The target is small ribosomal subunit protein uS17.

Target sequence: MTDKIRTLQGRVVSDKMEKSIVVAIERFVKHPIYGKFIKRTTKMHVHDENNECGIGDVVEIRECRPLSKTKSWTLVRVVEKAVL

Starting binder sequence: SDYFLDNVRNLLEDLSREKLREFREILREAFEEARRNPKRRVDIYGRAVEEASRRLGLSEDELENIFYLIYEREENYYKALSLVEELIAQQ

Backbone model:
């Protein structure tokens, strides 16, 4: 299989809505003026069909057809569960 | 299961032996420089992602996922290096 689905990894920072989580994705971004890479955090609204994620979990997400105006990402898998 | 290694394998599985060796070089140089310059690790790994994408035609997003996990946990470097060596040997 030669087509790869783009996936991202991040940490769940909100799980307050049914079947929805917010995932913080940290990226290496080149600063447009200084030219060095810095960390930038982007929050994504992600569909969690089975409500399996909790705050602090590390998850993998992928793009999908828009489920709402703000949700075009869906959960692929939980990479690591948070330790309570 | 080790999702990190699955992601590395998926990224690299179609590379020629020559391109795998180039990836190994970029990975080793970035890791060694990051260890010598801990305060510059973000910039070093970010530049490594940019270089690997440019030289090898790999997705910057997929590369960043891998290098970010190496940035977060140095043990992932050794896992990735071991897998690259395995892939080179299989060709």
């Amino acid at each position: 299989m030669t087509d790869k689905i783009r996936t991202l990894q991040g940490r769940v920072v909100s799980d307050k809505m049914e079947k929805s989580i917010v995932v913080a994705i940290e990226r290496f971004v080149k600063h447009p003026i200084y030219g060095k890479f810095i960390k930038r955090t982007t929050k994504m609204h992600v569909h969690d069909e089975n409500n399996e994620c909790g705050i602090g979990d590390v998850v993998e997400i992928r793009e999908c057809r828009p489920l709402s105006k703000t949700k075009s990402w869906t959960l692929v898998r939980v990479v690591e569960k948070a330790v309570l | 299961s080790d999702y990190f290694l699955d992601n590395v394998r998926n990224l690299l599985e179609d590379l020629s032996r020559e391109k795998l060796r180039e990836f190994r070089e970029i990975l080793r140089e970035a890791f060694e420089e990051a260890r010598r310059n801990p305060k510059r690790r973000v910039d070093i790994y970010g530049r490594a992602v940019e270089e690997a994408s440019r030289r090898l035609g790999l997705s910057e997003d997929e590369l960043e996922n891998i290098f970010y996990l190496i940035y977060e946990r140095e043990e992932n470097y050794y896992k990735a290096l071991s897998l690259v060596e395995e892939l080179i040997a299989q060709q």

All structures and binding effects described here are computed predictions, not measurements.

Round 1. What does D6E do in the binder's first helix, where D6 has no steady contact with the target?

Result: Predicted affinity is higher than for the starting design, and D6E is kept. E6 forms a salt bridge with target R77, probably because its extra methylene brings the acid within reach. Binder N7 and N65 also gain hydrogen bonds to target E60 and Q9, respectively, while binder D61 stops packing against target R6.

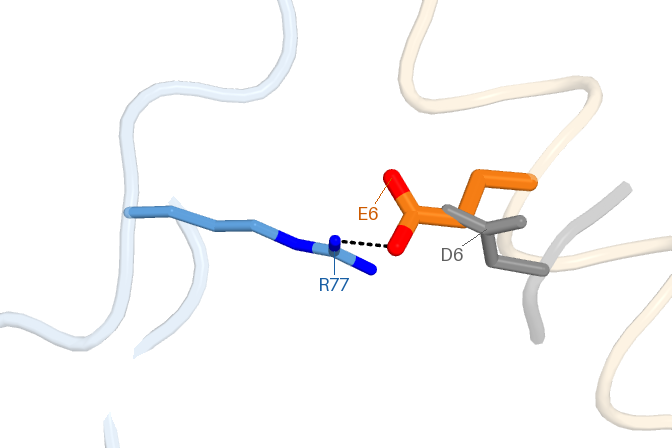
D6E beside target R77, with the old side chain gray, the new one orange and the target residue blue. These views use one predicted model apiece and draw its polar contacts as dashes; the text follows the consensus of the predictions, so the two can differ.

Round 2. How does E32R fare, reversing a charge in helix 2 that makes no lasting target contact?

Result: The modelled interaction is essentially unchanged from the best design so far, and E32 stays. R32 does not engage the target either, which likely explains the indifference.

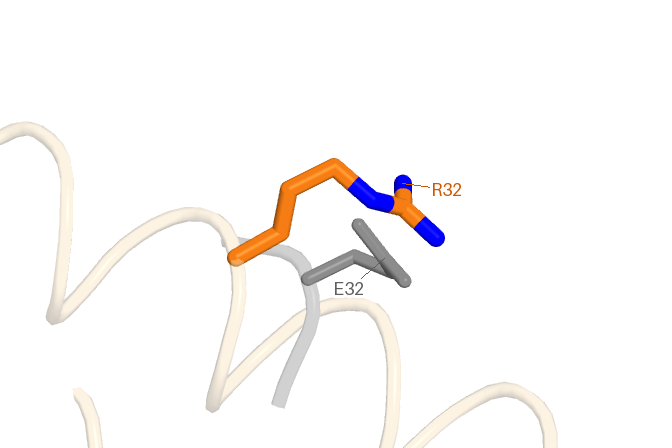
E32R, with no target residue near enough to be drawn.

Round 3. What follows from V42L/D43G in helix 3? V42 nestles against target F28, I38 and K39, while D43 rests on target K36 and hydrogen-bonds to the backbone of target F37.

Result: A large predicted loss rules out the pair, and the binder can no longer be placed reliably. Leucine may crowd the valine's site, while glycine removes a side chain and tends to loosen helices. Either could be responsible.

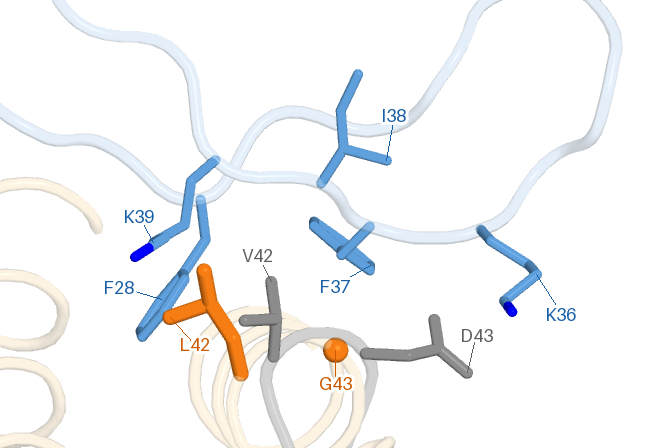
V42L/D43G overlaid on the earlier pose, with target F28, K36, F37, I38 and K39.

Round 4. What happens with E6A, at the glutamate that pairs with target R77?

Result: The modelled interaction gets much weaker, with no dependable binding arrangement, so E6 remains. Alanine cannot form the salt bridge, which suggests that this charge pair helps anchor helix 1.

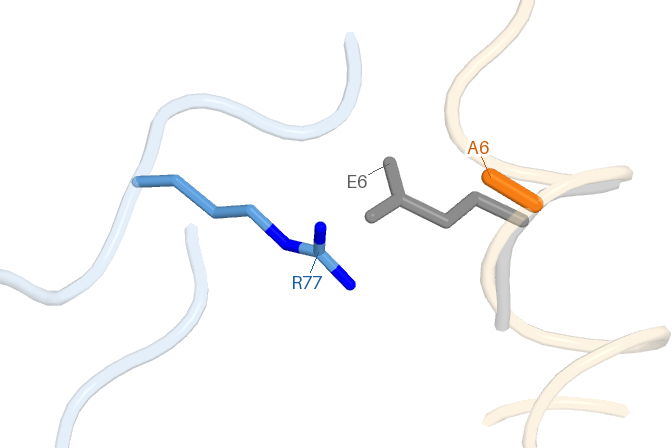
E6A superimposed on the earlier pose, beside target R77.

Round 5. How does the design respond to V42E/Y45F? Both original residues lie against target F28, and V42 also meets target I38 and K39.

Result: Predicted affinity is far lower, the binder's placement is uncertain, and neither mutation is kept. Burying a charge among nonpolar groups is probably costly, though the missing tyrosine hydroxyl could also matter.

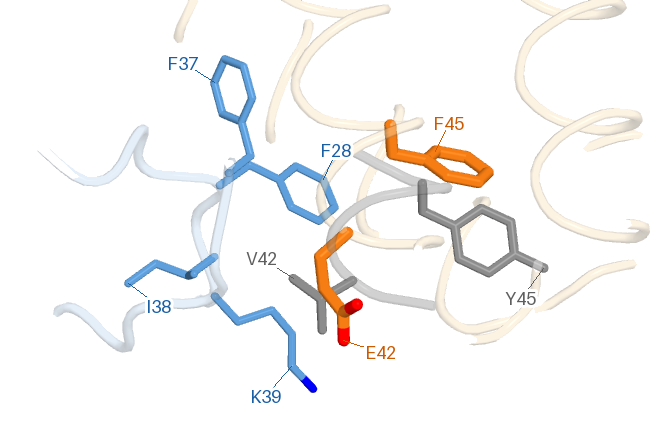
V42E/Y45F with target F28, F37, I38 and K39.

Round 6. What about N10E/V42M? In the best design so far, N10 in helix 1 has no regular partner, and V42 sits among target F28, I38 and K39.

Result: The pair is dropped after a large predicted loss that leaves no trustworthy bound structure. Methionine is nonpolar but longer and more flexible than valine, so shape may count here, although N10E clouds that reading.

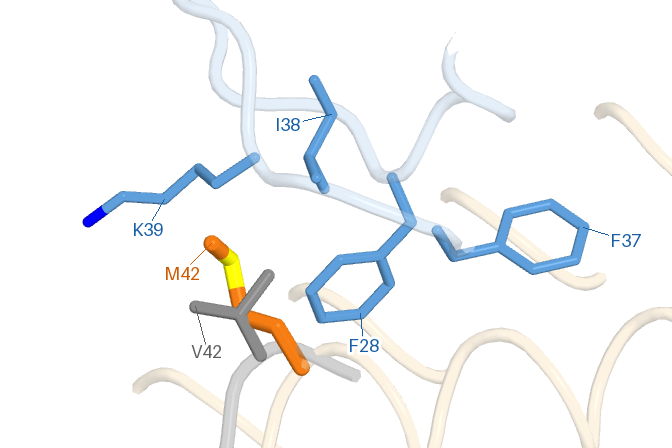
V42M among target F28, F37, I38 and K39.

Round 7. What does V42K do alone, at that same contact with target F28, I38 and K39?

Result: Predicted affinity is much lower, and no clear binding mode emerges. V42 stays, and this time the effect belongs to one position. Lysine plausibly fits the nonpolar patch poorly and brings a positive charge near target K39.

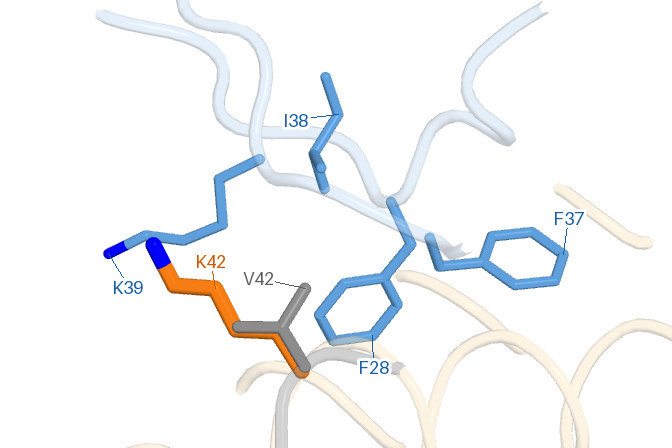
V42K laid onto the earlier pose, with target F28, F37, I38 and K39.

Round 8. What comes of E62V/E64L in helix 4? E62 only grazes target K4. E64 lies against target R27 and F28, with a salt bridge to the former and a hydrogen bond to the latter's backbone.

Result: The modelled interaction gets far weaker, its geometry becomes uncertain, and both mutations are discarded. Leucine's side chain can make neither polar bond, a likely cost that cannot be separated from that of E62V.

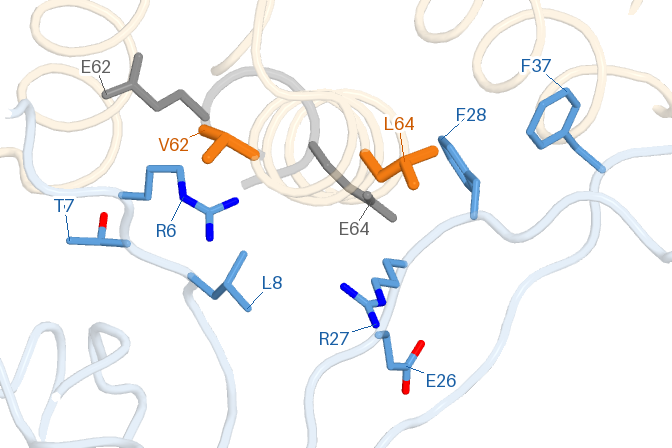
E62V/E64L near target R6, T7, L8, E26, R27, F28 and F37.

Round 9. How does E6I fare, placing a branched nonpolar residue where glutamate bridges to target R77?

Result: The predicted loss is large, with no convincing placement, and E6 is retained. Since alanine and isoleucine both lose, the position seems to need an acid more than it needs bulk.

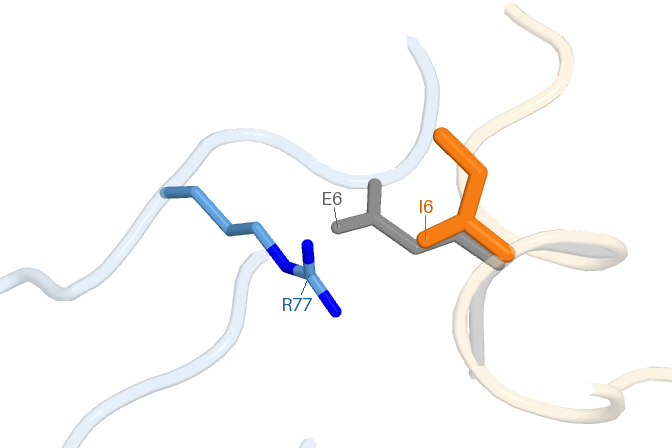
E6I overlaid on the earlier pose, next to target R77.

Round 10. What is the effect of E50R/R73P? E50 in helix 3 pairs with target K30 and leans on target F37, while R73, in a loop, pairs with target E80.

Result: Predicted affinity falls sharply, the complex is poorly defined, and the pair is set aside. Arginine may repel target K30, while proline removes a charge and constrains the loop. Neither salt bridge is tested alone.

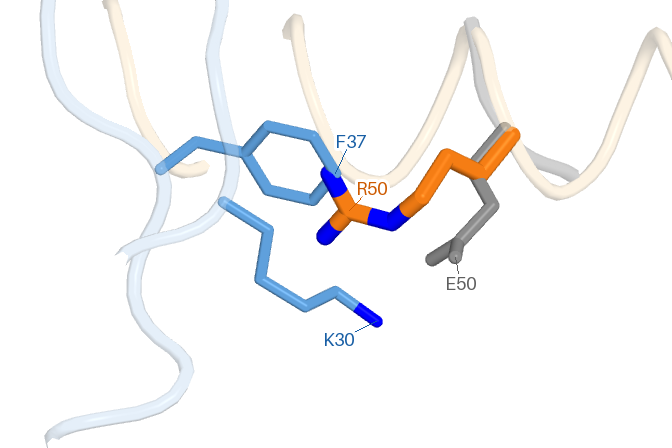
E50R placed on the earlier pose, with target K30 and F37.

Round 11. What does V42R/F67M bring? V42 contacts target F28, I38 and K39, and F67 in helix 4 just brushes target F28.

Result: The modelled interaction is much weaker and has no settled orientation, so neither mutation carries forward. F67M may contribute, but arginine fits the pattern of larger residues apparently disturbing the valine's site.

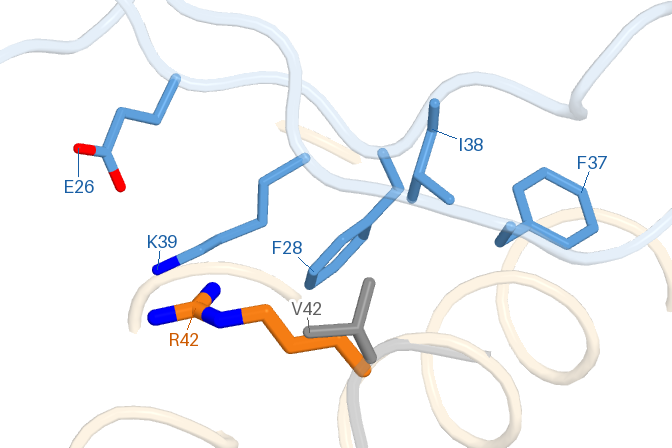
V42R superimposed on the earlier pose, with target E26, F28, F37, I38 and K39.

Round 12. How does N65Y/L69D play out in helix 4? Both original residues touch target Q9, and N65 also hydrogen-bonds to it through its own backbone.

Result: Predicted affinity is lower, the binder's position is doubtful, and the pair is not kept. Tyrosine may be too bulky against the target strand, or aspartate may sacrifice leucine's packing and helix stability.

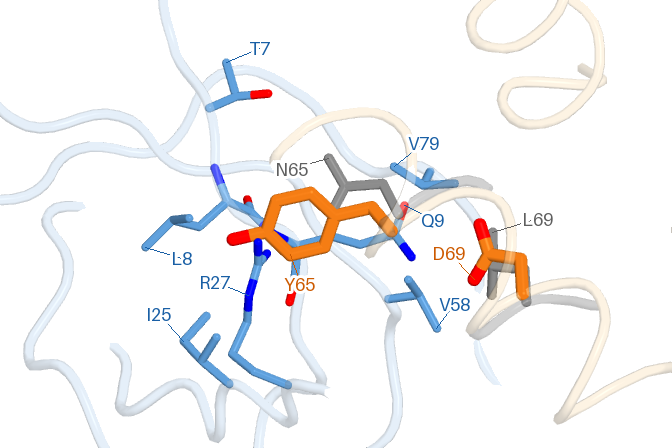
N65Y/L69D laid onto the earlier pose, with target residues including T7, L8, Q9 and I25.

Round 13. What happens with N7F/E64N? N7 in helix 1 hydrogen-bonds to target E60 and R77. E64 holds target R27 by a salt bridge and target F28 by a hydrogen bond to its backbone, packing against both.

Result: The modelled interaction gets stronger, and both mutations join D6E in the best design so far. F7 lightly touches target T7, L8, Q9 and E60. N64 gives up the salt bridge but still rests on target R27 and hydrogen-bonds to the backbone of target E26 and F28. An amide both donates and accepts hydrogen bonds, which may suit an exposed strand edge, though the credit cannot be divided.

Elsewhere, binder E62 and N65 gain packing against target R6 and L8, respectively. The binder loses the bond from its N65 backbone to target Q9, its L69 contact there, and the hydrogen bond from Y68 to target E26.

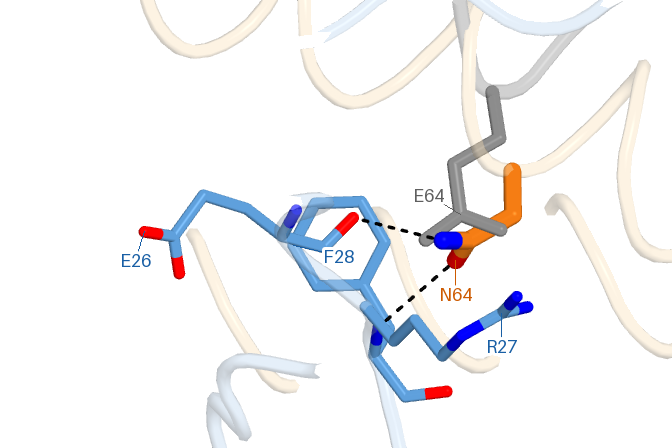
E64N alongside target E26, R27 and F28.

Round 14. What does E13D/N64F change? E13 in helix 1 lies against target K4 in a salt bridge, and N64 bonds to the backbone of target E26 and F28.

Result: There is a large predicted loss, so E13 and N64 stay. D13 has no stable contact, and F64 covers target E26, R27 and F28 without hydrogen bonds. Binder N65 loses hold of target Q9, and binder E72 approaches the like charge of target E26, although binder Y68 regains its bond there. Added packing apparently cannot replace the polar contacts lost at the two sites.

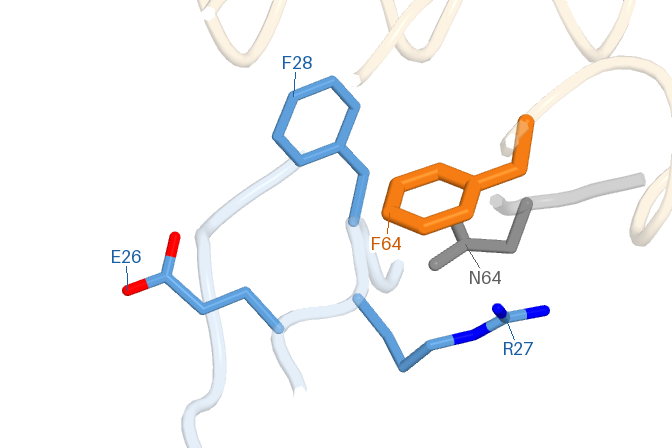
N64F alongside target E26, R27 and F28.

Round 15. How does G46V/N65Q fare? G46 in helix 3 skims target F28 and F37. N65 now sits against target L8 and Q9 and bonds to the latter's backbone.

Result: Predicted affinity is far lower, no reliable complex emerges, and both are rejected. Valine may crowd the aromatic rings, or glutamine may be too long for the backbone bond.

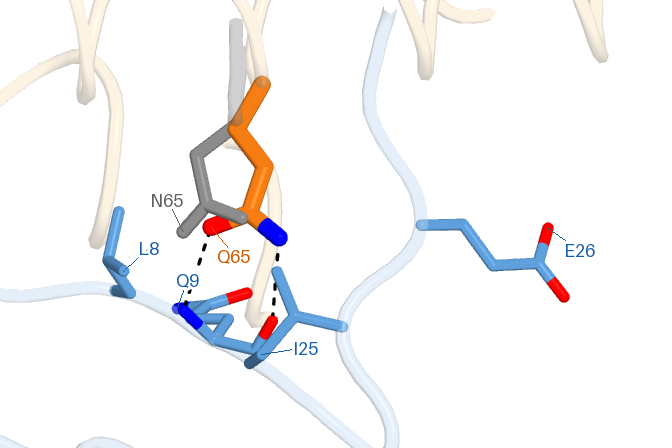
N65Q with target L8, Q9, I25 and E26.

Round 16. What follows from F7I/K39E? F7 has glancing contact with target T7, L8, Q9 and E60, while the binder's own K39, in a loop, has no consistent partner.

Result: The modelled interaction weakens greatly, leaving the binding mode unclear, and the pair is dropped. Such sparse contacts do not explain the size of the loss.

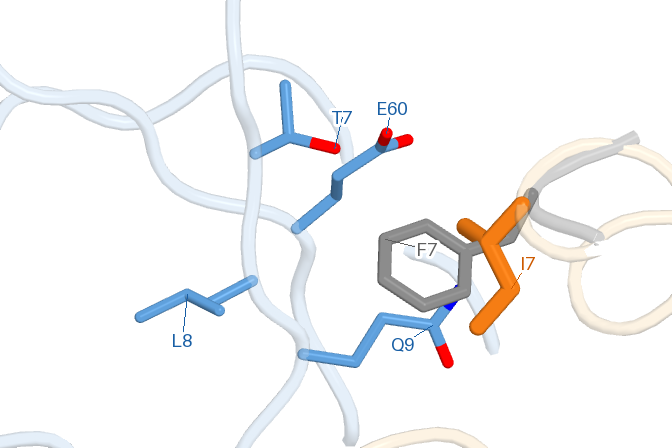
F7I overlaid on the earlier pose, with target T7, L8, Q9 and E60.

Round 17. What does L11F/E62Q do? L11 in helix 1 makes no persistent target contact, and E62 rests against target R6.

Result: The pair brings a predicted gain and is kept. Q62 stays against target R6 and adds a hydrogen bond to the backbone of target T7, while F11 still lacks a partner. Binder F7 settles onto target L8 and Q9. Binder N64 packs against target F28 but loses its bond to target E26, and binder D61 loses its salt bridge to target R27. The new amide donor may explain the gain, though F11 could help indirectly by adjusting helix 1.

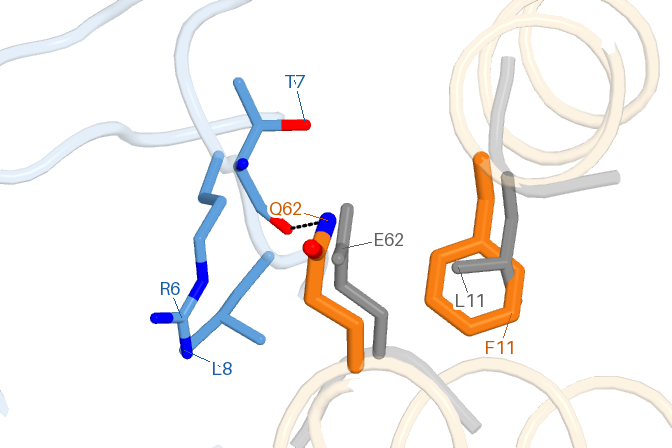
L11F/E62Q with target R6, T7 and L8.

The best design overall comes from round 17 and carries D6E/N7F/L11F/E62Q/E64N. Its predicted affinity is far higher than that of the start, and its interface is modelled with confidence.

Final sequence: SDYFLEFVRNFLEDLSREKLREFREILREAFEEARRNPKRRVDIYGRAVEEASRRLGLSEDQLNNIFYLIYEREENYYKALSLVEELIAQQ

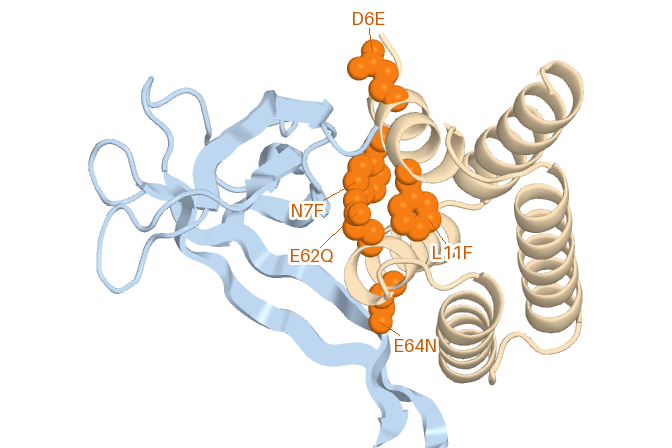
The final complex, with the target pale blue, the binder pale orange and side chains that differ from the start as orange spheres.

What, then, does this target want from a binder? The predictions favor a compact nonpolar residue, valine, at binder position 42, against target F28, I38 and K39. Binder Y45, Y68 and Y71 also gather around target F28. Along the target's exposed backbone they favor polar side chains: binder D43, Q62, N64 and N65 bond to target F37, T7, F28 and Q9, respectively. Binder F7 adds an aromatic contact with target T7, L8 and Q9. Support for these polar residues and F7 comes only from paired mutations.

The predictions also favor acids facing the target's basic residues. Glutamate does best at binder position 6, although its bridge to target R77 is not among the final model's steady contacts. In that model, binder E13 and D14 pair with target K4, E50 with target K30, and D61 with target R6.

The clearest things to avoid, by prediction, are alanine or isoleucine at binder position 6 and lysine at 42. Paired mutations also argue against other larger residues at 42, added bulk at 46 or 65, and nonpolar side chains at 64 that cannot hydrogen-bond to the target's backbone.